Scientist: The target is a bacterial type II toxin-antitoxin system VapC family toxin: MIGLDTNVLVRFLTQDDPAQSRKAAHTIESTATSSGALFLSNIVLCELVWVLEDAYGHTQTDIAEILERVLRTGQFGFEDRAVLWQTLADYQQGKGDFSDYLLGRIAQHAGCSHTVTFDRALKNNRLFKLL
The starting antibody Fv is: VH: QVQLVQSGAEVKKPGSSVKVSCKASGYTITKGISHWVRQAPGQGLEWIGYIVPRINMLEYNQKFKDKATITADESTNTAYMELSSLRSEDTAVYYCARINRREAYWGQGTLVTVSS VL: DIQMTQSPSTLSASVGDRVTITCSASSSISALHWYQQKPGKAPKLLIYTASKLQSGVPARFSGSGSGTEFTLTISSLQPDDFATYYCHQLGTIPSTFGQGTKVEVK

Modelled complex:
Amino acid sequence: MIGLDTNVLVRFLTQDDPAQSRKAAHTIESTATSSGALFLSNIVLCELVWVLEDAYGHTQTDIAEILERVLRTGQFGFEDRAVLWQTLADYQQGKGDFSDYLLGRIAQHAGCSHTVTFDRALKNNRLFKLL
Amino acid sequence: QVQLVQSGAEVKKPGSSVKVSCKASGYTITKGISHWVRQAPGQGLEWIGYIVPRINMLEYNQKFKDKATITADESTNTAYMELSSLRSEDTAVYYCARINRREAYWGQGTLVTVSS
Amino acid sequence: DIQMTQSPSTLSASVGDRVTITCSASSSISALHWYQQKPGKAPKLLIYTASKLQSGVPARFSGSGSGTEFTLTISSLQPDDFATYYCHQLGTIPSTFGQGTKVEVK
Repeated sequence: MIGLDTNVLVRFLTQDDPAQSRKAAHTIESTATSSGALFLSNIVLCELVWVLEDAYGHTQTDIAEILERVLRTGQFGFEDRAVLWQTLADYQQGKGDFSDYLLGRIAQHAGCSHTVTFDRALKNNRLFKLL
Repeated sequence: QVQLVQSGAEVKKPGSSVKVSCKASGYTITKGISHWVRQAPGQGLEWIGYIVPRINMLEYNQKFKDKATITADESTNTAYMELSSLRSEDTAVYYCARINRREAYWGQGTLVTVSS
Repeated sequence: DIQMTQSPSTLSASVGDRVTITCSASSSISALHWYQQKPGKAPKLLIYTASKLQSGVPARFSGSGSGTEFTLTISSLQPDDFATYYCHQLGTIPSTFGQGTKVEVK
């Protein structure tokens, strides 16, 4: 099992530099012989979303489709796939950042009753309490 | 309040190199994306590439991959672009810009003139 | 590479005219910006994400479109609006600009 850095994952998913994308695809294909062989940390997934939005100008809908494809890829392993599916659903239904919904779900799974926040975009999400 | 201030105009001989600086203020360059764009005299805008320092990612237009080298220095909050093996057709105004999905802030431009 | 084709390349207009500039992408894009540029100046963002007006830009500017077809409209041309306009896509490397549309005095 090997970890993928964000820039490798971005190259694979976007295929916008043919040489870099072929290198990324080759590494993934040569390593990904079994389920969960390629590890994507929560940090990498948050950085991916930020890059897709800010560098590539993707919409929330586009990003959600990409994340769904990532989560359905059997060669990818995650810190907690169930938390990520819950986070993706929150992201699709809300106006906040993906990383905020992820930290809310991580806190919920750790036994927190709620997460306090100053971010008004999160006020309608049940995981958060606005200060 | 976001400002990008570029180094001054340069006159260069063919075969030499130039390094253009782009100092950011009102914004930390590691929290964004630094683009480089050129505009030859009387021509349109042409994207050179960008650097995404937060994830250590560089992207180049293939046309400029062997011509341009983009870097960033967090300690001075400055992005750089170096052009190598200068030719007369490299004469242009070179812009740095902070461009993302919601905003674009441009430097004032740096005229690089290549003549013998 | 995604080609961005603007139409028209040059447009002659009078103050008060409604001006429409189109931008066609060779394949579907998700982010498009419109810039205004005057001689000797850096480009200035007018419209981001196809249709959203940048802060400080007059309401006579508007943008529309999605997928491959995009439009910048100036509802009533003002003297300050004689300039060159560019569309810009961000979603695919290389990031590309349209060739520009010069709006000049009739």
Where do they meet?

Colleague: Numbering runs sequentially along each chain, and binder residues carry VH or VL. CDR-H2 covers target Thr6, Asn7, Val10, Arg11, Glu47, Trp50 and Val51. CDR-H3 meets the acidic Glu53 and Asp54, while VL reaches Tyr56, Gly57 and His58. All structures and effects here are computed, with no experimental confirmation.

Scientist: Good or bad for binding: VH p.Arg101His with VL p.Ala31Asn?

Colleague: Neither, by prediction. VH His101 trades a salt bridge to target Glu53 for a hydrogen bond, and VL Asn31 adds one to the Gly57 backbone. CDR-H2 loses contacts with Asn7, so gains and losses may cancel. The parent, our best design so far, stays.

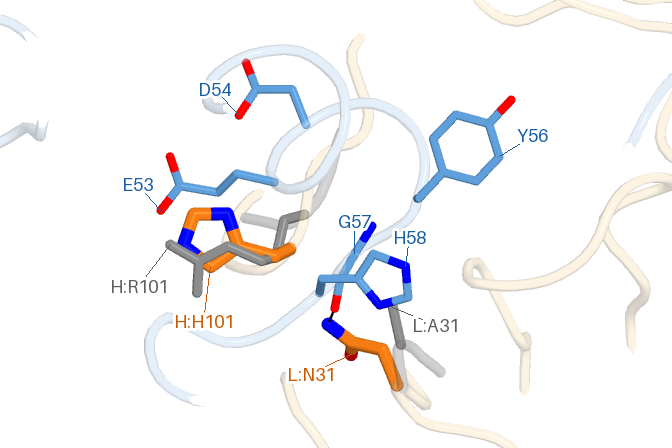
VH p.Arg101His and VL p.Ala31Asn near target Glu53 and Gly57, with old side chains gray, new ones orange and target residues blue. Each close-up shows one of several predicted models, with close polar atoms joined by dashes; the discussion ignores those that don't recur across predictions.

Scientist: How does VH p.Arg54Ser with VH p.Ile55Thr change binding?

Colleague: It erodes predicted binding severely, so the parent stays. VH Arg54 lies against target Trp50, and VH Ile55 against Thr6, Glu47 and Val51. Two small polar replacements plausibly strip away that packing, but the variant has no reliable placement to inspect.

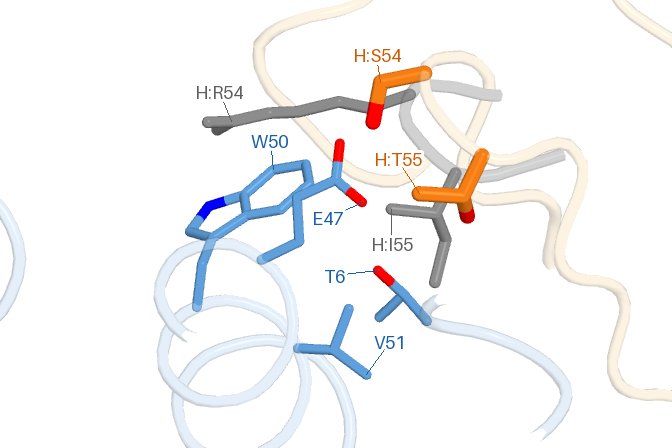
VH p.Arg54Ser and VH p.Ile55Thr beside target Thr6, Glu47, Trp50 and Val51.

Scientist: What is the expected outcome of VL p.Gly91Ile, in CDR-L3?

Colleague: Probably unchanged binding. The backbone hydrogen bond to target Tyr56 survives, and the new side chain reaches His58. Contacts shift elsewhere too, without net benefit, so the mutation is left behind.

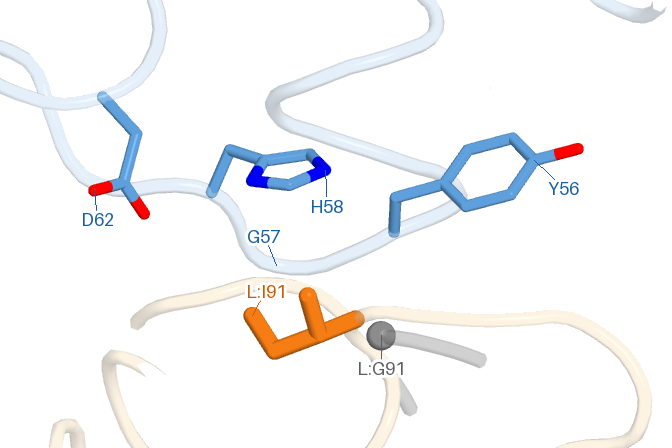
VL p.Gly91Ile near target Tyr56 and His58.

Scientist: Give me a call on VH p.Asn56Tyr with VL p.Gly91Leu: keep, cut, or indifferent?

Colleague: Indifferent; modelled binding is flat, and the parent stands. Both positions lose backbone hydrogen bonds, to target Asn7 and Tyr56 respectively, and the larger side chains only graze the surface. A new bond from VL Ser30 to Asp62 may compensate.

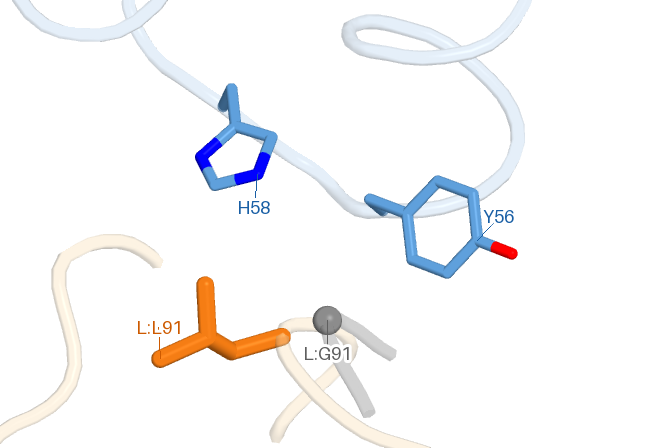
VL p.Gly91Leu near target Tyr56 and His58.

Scientist: Does VH p.Tyr50Phe make this a weaker binder?

Colleague: No, a stronger one by prediction, and it becomes the parent. The CDR-H2 ring still rests on target Ala55 and now meets Tyr56 too. Removing the hydroxyl likely suits this nonpolar patch.

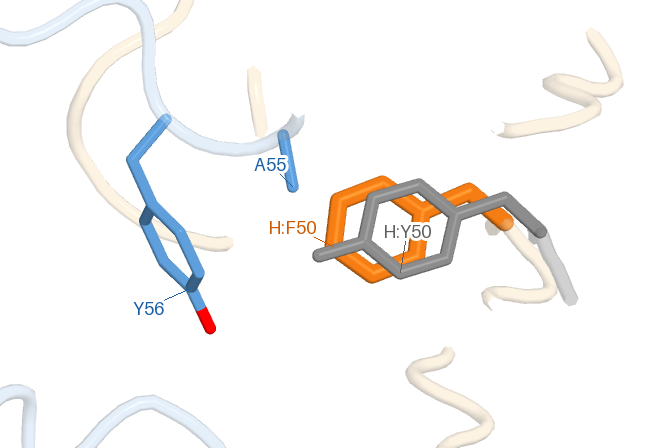
VH p.Tyr50Phe beside target Ala55 and Tyr56.

Scientist: And VH p.Phe50Gly, good or bad?

Colleague: Bad, computationally, so we retain phenylalanine. Glycine makes no lasting target contact, and VH Ile33 loses its hold on Trp50 and Asp54. The ring may therefore support neighboring packing as well as its own.

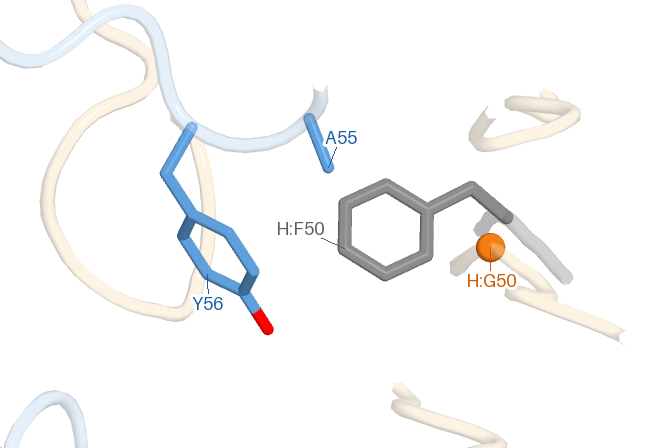
VH p.Phe50Gly beside target Ala55 and Tyr56.

Scientist: Briefly, what does VH p.Asn100Asp with VL p.Gly91Tyr do?

Colleague: It boosts predicted binding, and both carry forward. VL Tyr91 exchanges the backbone bond to target Tyr56 for packing against His58, though isoleucine reached His58 without benefit. VH Asp100 still touches Asp54, now with like charges close together, and VH Phe50 loses Tyr56. These contacts leave the gain unexplained.

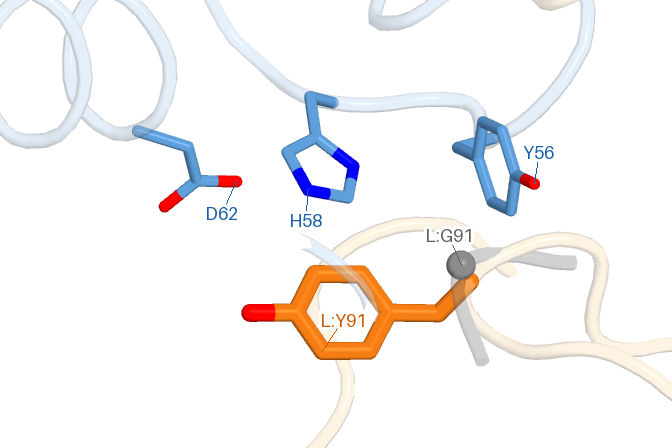
VL p.Gly91Tyr near target Tyr56, His58 and Asp62.

Scientist: What should we expect from VH p.Phe50His with VL p.Ser30His?

Colleague: Probably greatly diminished binding, so neither is kept. In CDR-L1, VL His30 preserves serine's hydrogen bond to target Asp62 and adds packing on Thr59 and Asp62. The more polar VH His50 slips off Ala55. That loss is my suspect, although the pairing prevents separating them.

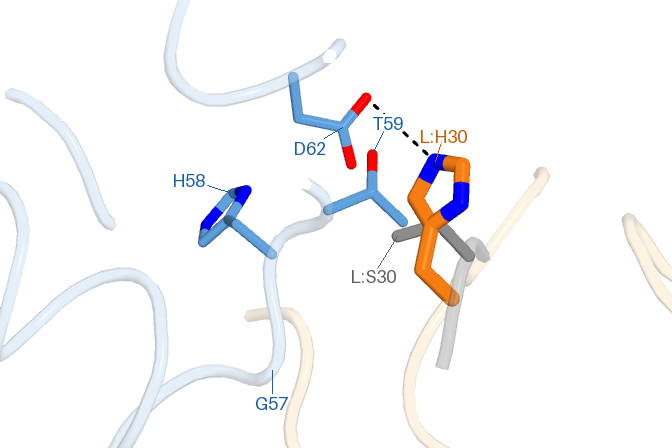
VL p.Ser30His near target Thr59 and Asp62.

Scientist: Your call on VH p.Ile55Asp with VH p.Asn56Gly?

Colleague: Cut; modelled binding worsens sharply. VH Asp55 gives up isoleucine's packing and puts a negative charge near target Glu47. Both positions also lose their backbone hydrogen bonds to Asn7. Repulsion and lost packing probably outweigh the contacts gained nearby.

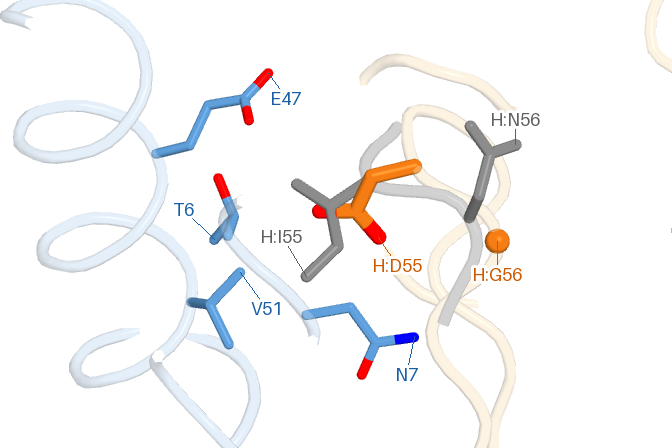
VH p.Ile55Asp and VH p.Asn56Gly near target Thr6, Asn7, Glu47 and Val51.

Scientist: Does VH p.Arg54Lys weaken the binder?

Colleague: No, predicted binding is about unchanged, and arginine stays. Lysine lies against target Trp50 just as arginine does, suggesting that either long, positive side chain can cover that ring.

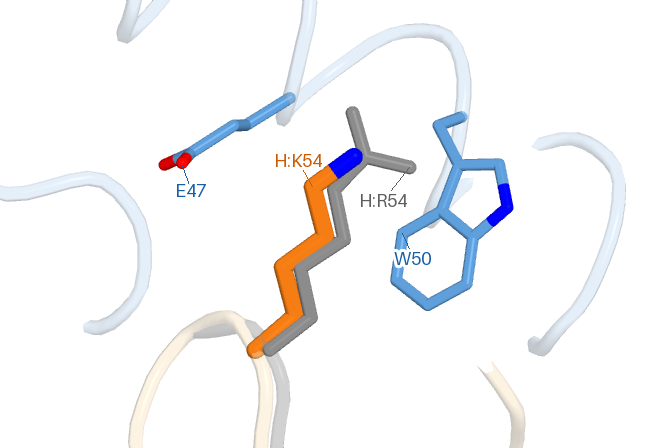
VH p.Arg54Lys near target Glu47 and Trp50.

Scientist: Good or bad: VH p.Ile55Tyr with VL p.Ile93Ser?

Colleague: Very bad in the prediction, so both isoleucines remain. Tyrosine may be too bulky between target Thr6, Glu47 and Val51, while serine may be too small to replace VL Ile93 against Asp16 and Tyr56. The modelled arrangement is too uncertain to tell.

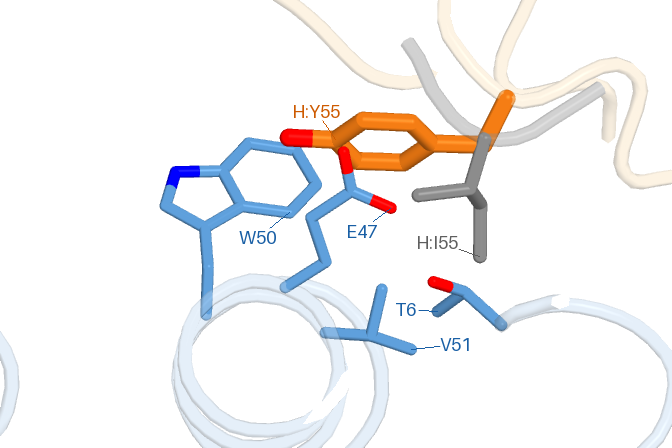
VH p.Ile55Tyr near target Thr6, Glu47, Trp50 and Val51.

Scientist: How does binding respond to VH p.Asn56Asp with VL p.Leu90Tyr?

Colleague: Predicted binding rises, giving a new parent. VH Asp56 keeps the backbone bond to target Asn7. In CDR-L3, where leucine only brushes the target, VL Tyr90 settles against Tyr56 and Gly57. That fuller packing could explain the gain, despite VL Ser30 losing its bond to Asp62, but neither mutation is tested alone.

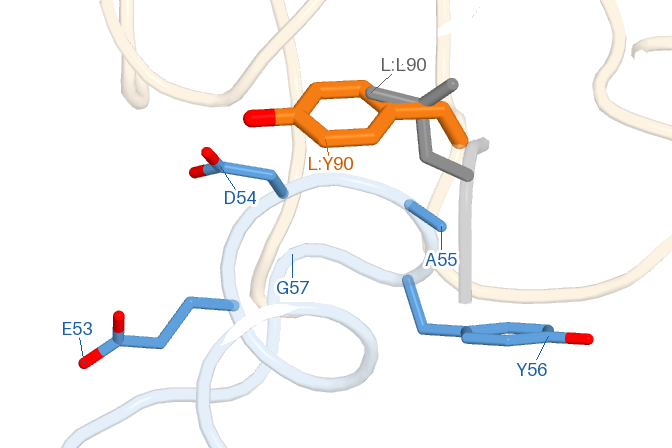
VL p.Leu90Tyr beside target Ala55, Tyr56 and Gly57.

Scientist: What is expected of VH p.Glu59Gly?

Colleague: Probably improved binding, and it joins the parent. This CDR-H2 glutamate forms a salt bridge with target Arg11, but sits near Asp16 and Asp17. Glycine removes both attraction and repulsion. VH Met57 now packs against Arg11, VH Ile55 against Asn7, and VL Ser30 regains Asp62. The bridge apparently costs more than it returns.

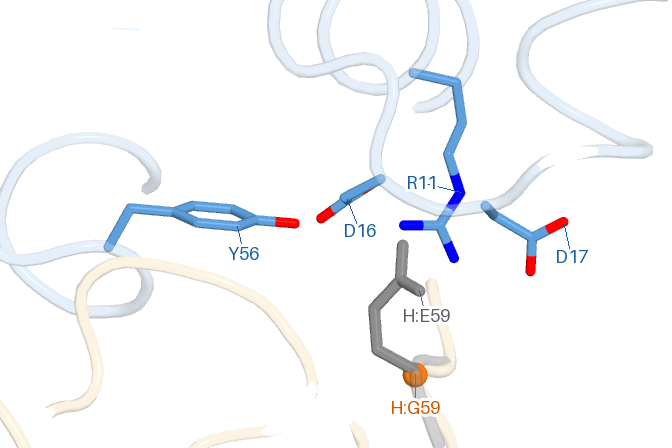
VH p.Glu59Gly near target Arg11, Asp16 and Asp17.

Scientist: Keep, cut, or indifferent on VH p.Gly59Glu with VH p.Arg101Lys?

Colleague: Cut; computed binding worsens. Glutamate restores the bridge and the repulsion, and VH Met57 loses target Arg11. VH Lys101 pairs only with Glu53, whereas the parent's arginine also pairs with Asp54. Undoing the glycine could alone account for the decline, so lysine's share is unclear.

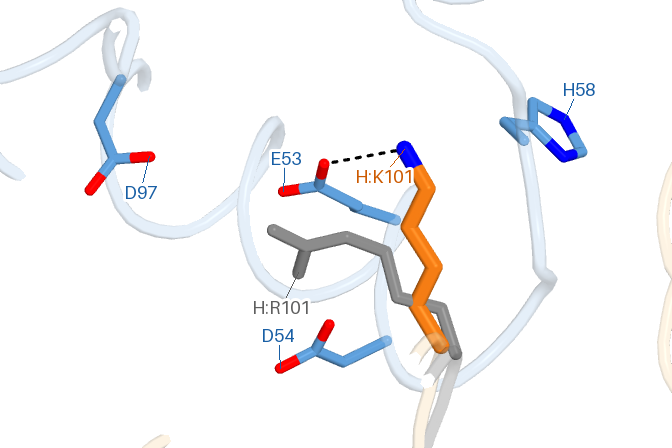
VH p.Arg101Lys near target Glu53 and Asp54.

Scientist: Does VH p.Arg54Lys with VH p.Arg101His give a weaker binder?

Colleague: No, predicted binding holds about level, as does our choice of parent. VH Lys54 still covers target Trp50. VH His101 loses both salt bridges but rests on Glu53 and hydrogen-bonds to Asp54, which seems an adequate substitute.

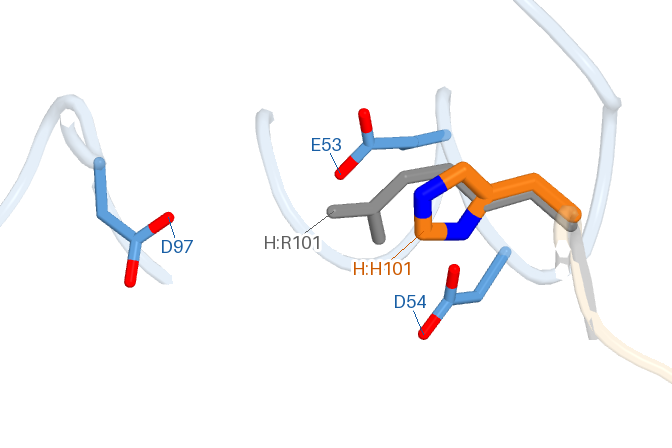
VH p.Arg101His near target Glu53, Asp54 and Asp97.

Scientist: Good or bad: VH p.Lys31Asp with VH p.Arg101His?

Colleague: Neither, by prediction, and neither is adopted. VH position 31, in CDR-H1, only skims target Trp50 with either charge. VH His101 again replaces the salt bridges with hydrogen bonding to Asp54, this time through the backbone too.

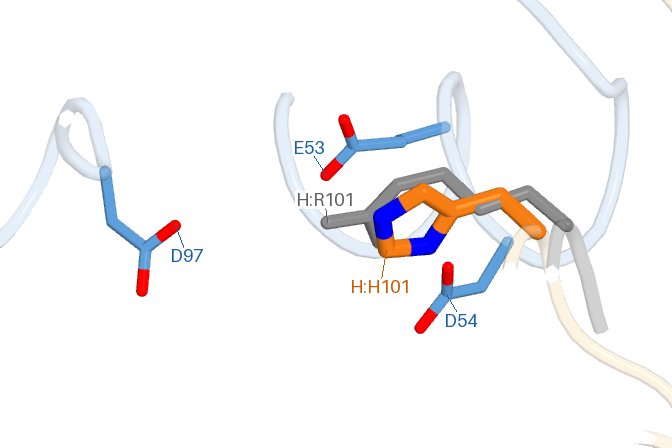
VH p.Arg101His beside target Glu53 and Asp54.

Scientist: Which design is best overall?

Colleague: The parent carrying VH p.Tyr50Phe, p.Asn56Asp, p.Glu59Gly and p.Asn100Asp, with VL p.Leu90Tyr and p.Gly91Tyr. It is predicted to bind far better than the start, with a confidently modelled interface.
Its sequence is: VH: QVQLVQSGAEVKKPGSSVKVSCKASGYTITKGISHWVRQAPGQGLEWIGFIVPRIDMLGYNQKFKDKATITADESTNTAYMELSSLRSEDTAVYYCARIDRREAYWGQGTLVTVSS VL: DIQMTQSPSTLSASVGDRVTITCSASSSISALHWYQQKPGKAPKLLIYTASKLQSGVPARFSGSGSGTEFTLTISSLQPDDFATYYCHQYYTIPSTFGQGTKVEVK

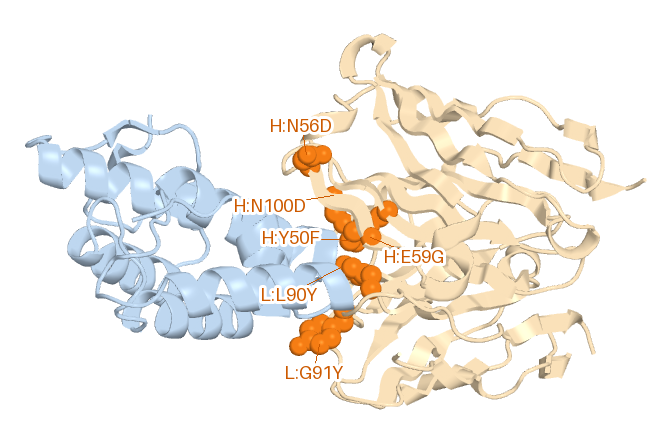
The final complex, target pale blue and binder pale orange, with side chains that differ from the start as orange spheres.

Scientist: So what does this target want from a binder?

Colleague: The predictions favor close nonpolar packing: VH Phe50 on target Ala55, VH Ile55 among Thr6, Glu47 and Val51, and VH Ile33 and Met57 alongside. They favor arginine or lysine at VH 54 over Trp50, and arginine or histidine at VH 101 facing Glu53 and Asp54. Tyrosines at VL 90 and 91 cover Tyr56 through His58, though each arrives with an aspartate mutation that may share the credit.

They disfavor removing the ring at VH 50, and placing glutamate at VH 59, where Arg11 has acidic neighbors. Be wary of histidine at VH 50 or of replacing VH Ile55: every such variant fares far worse in prediction, although each carries a second mutation.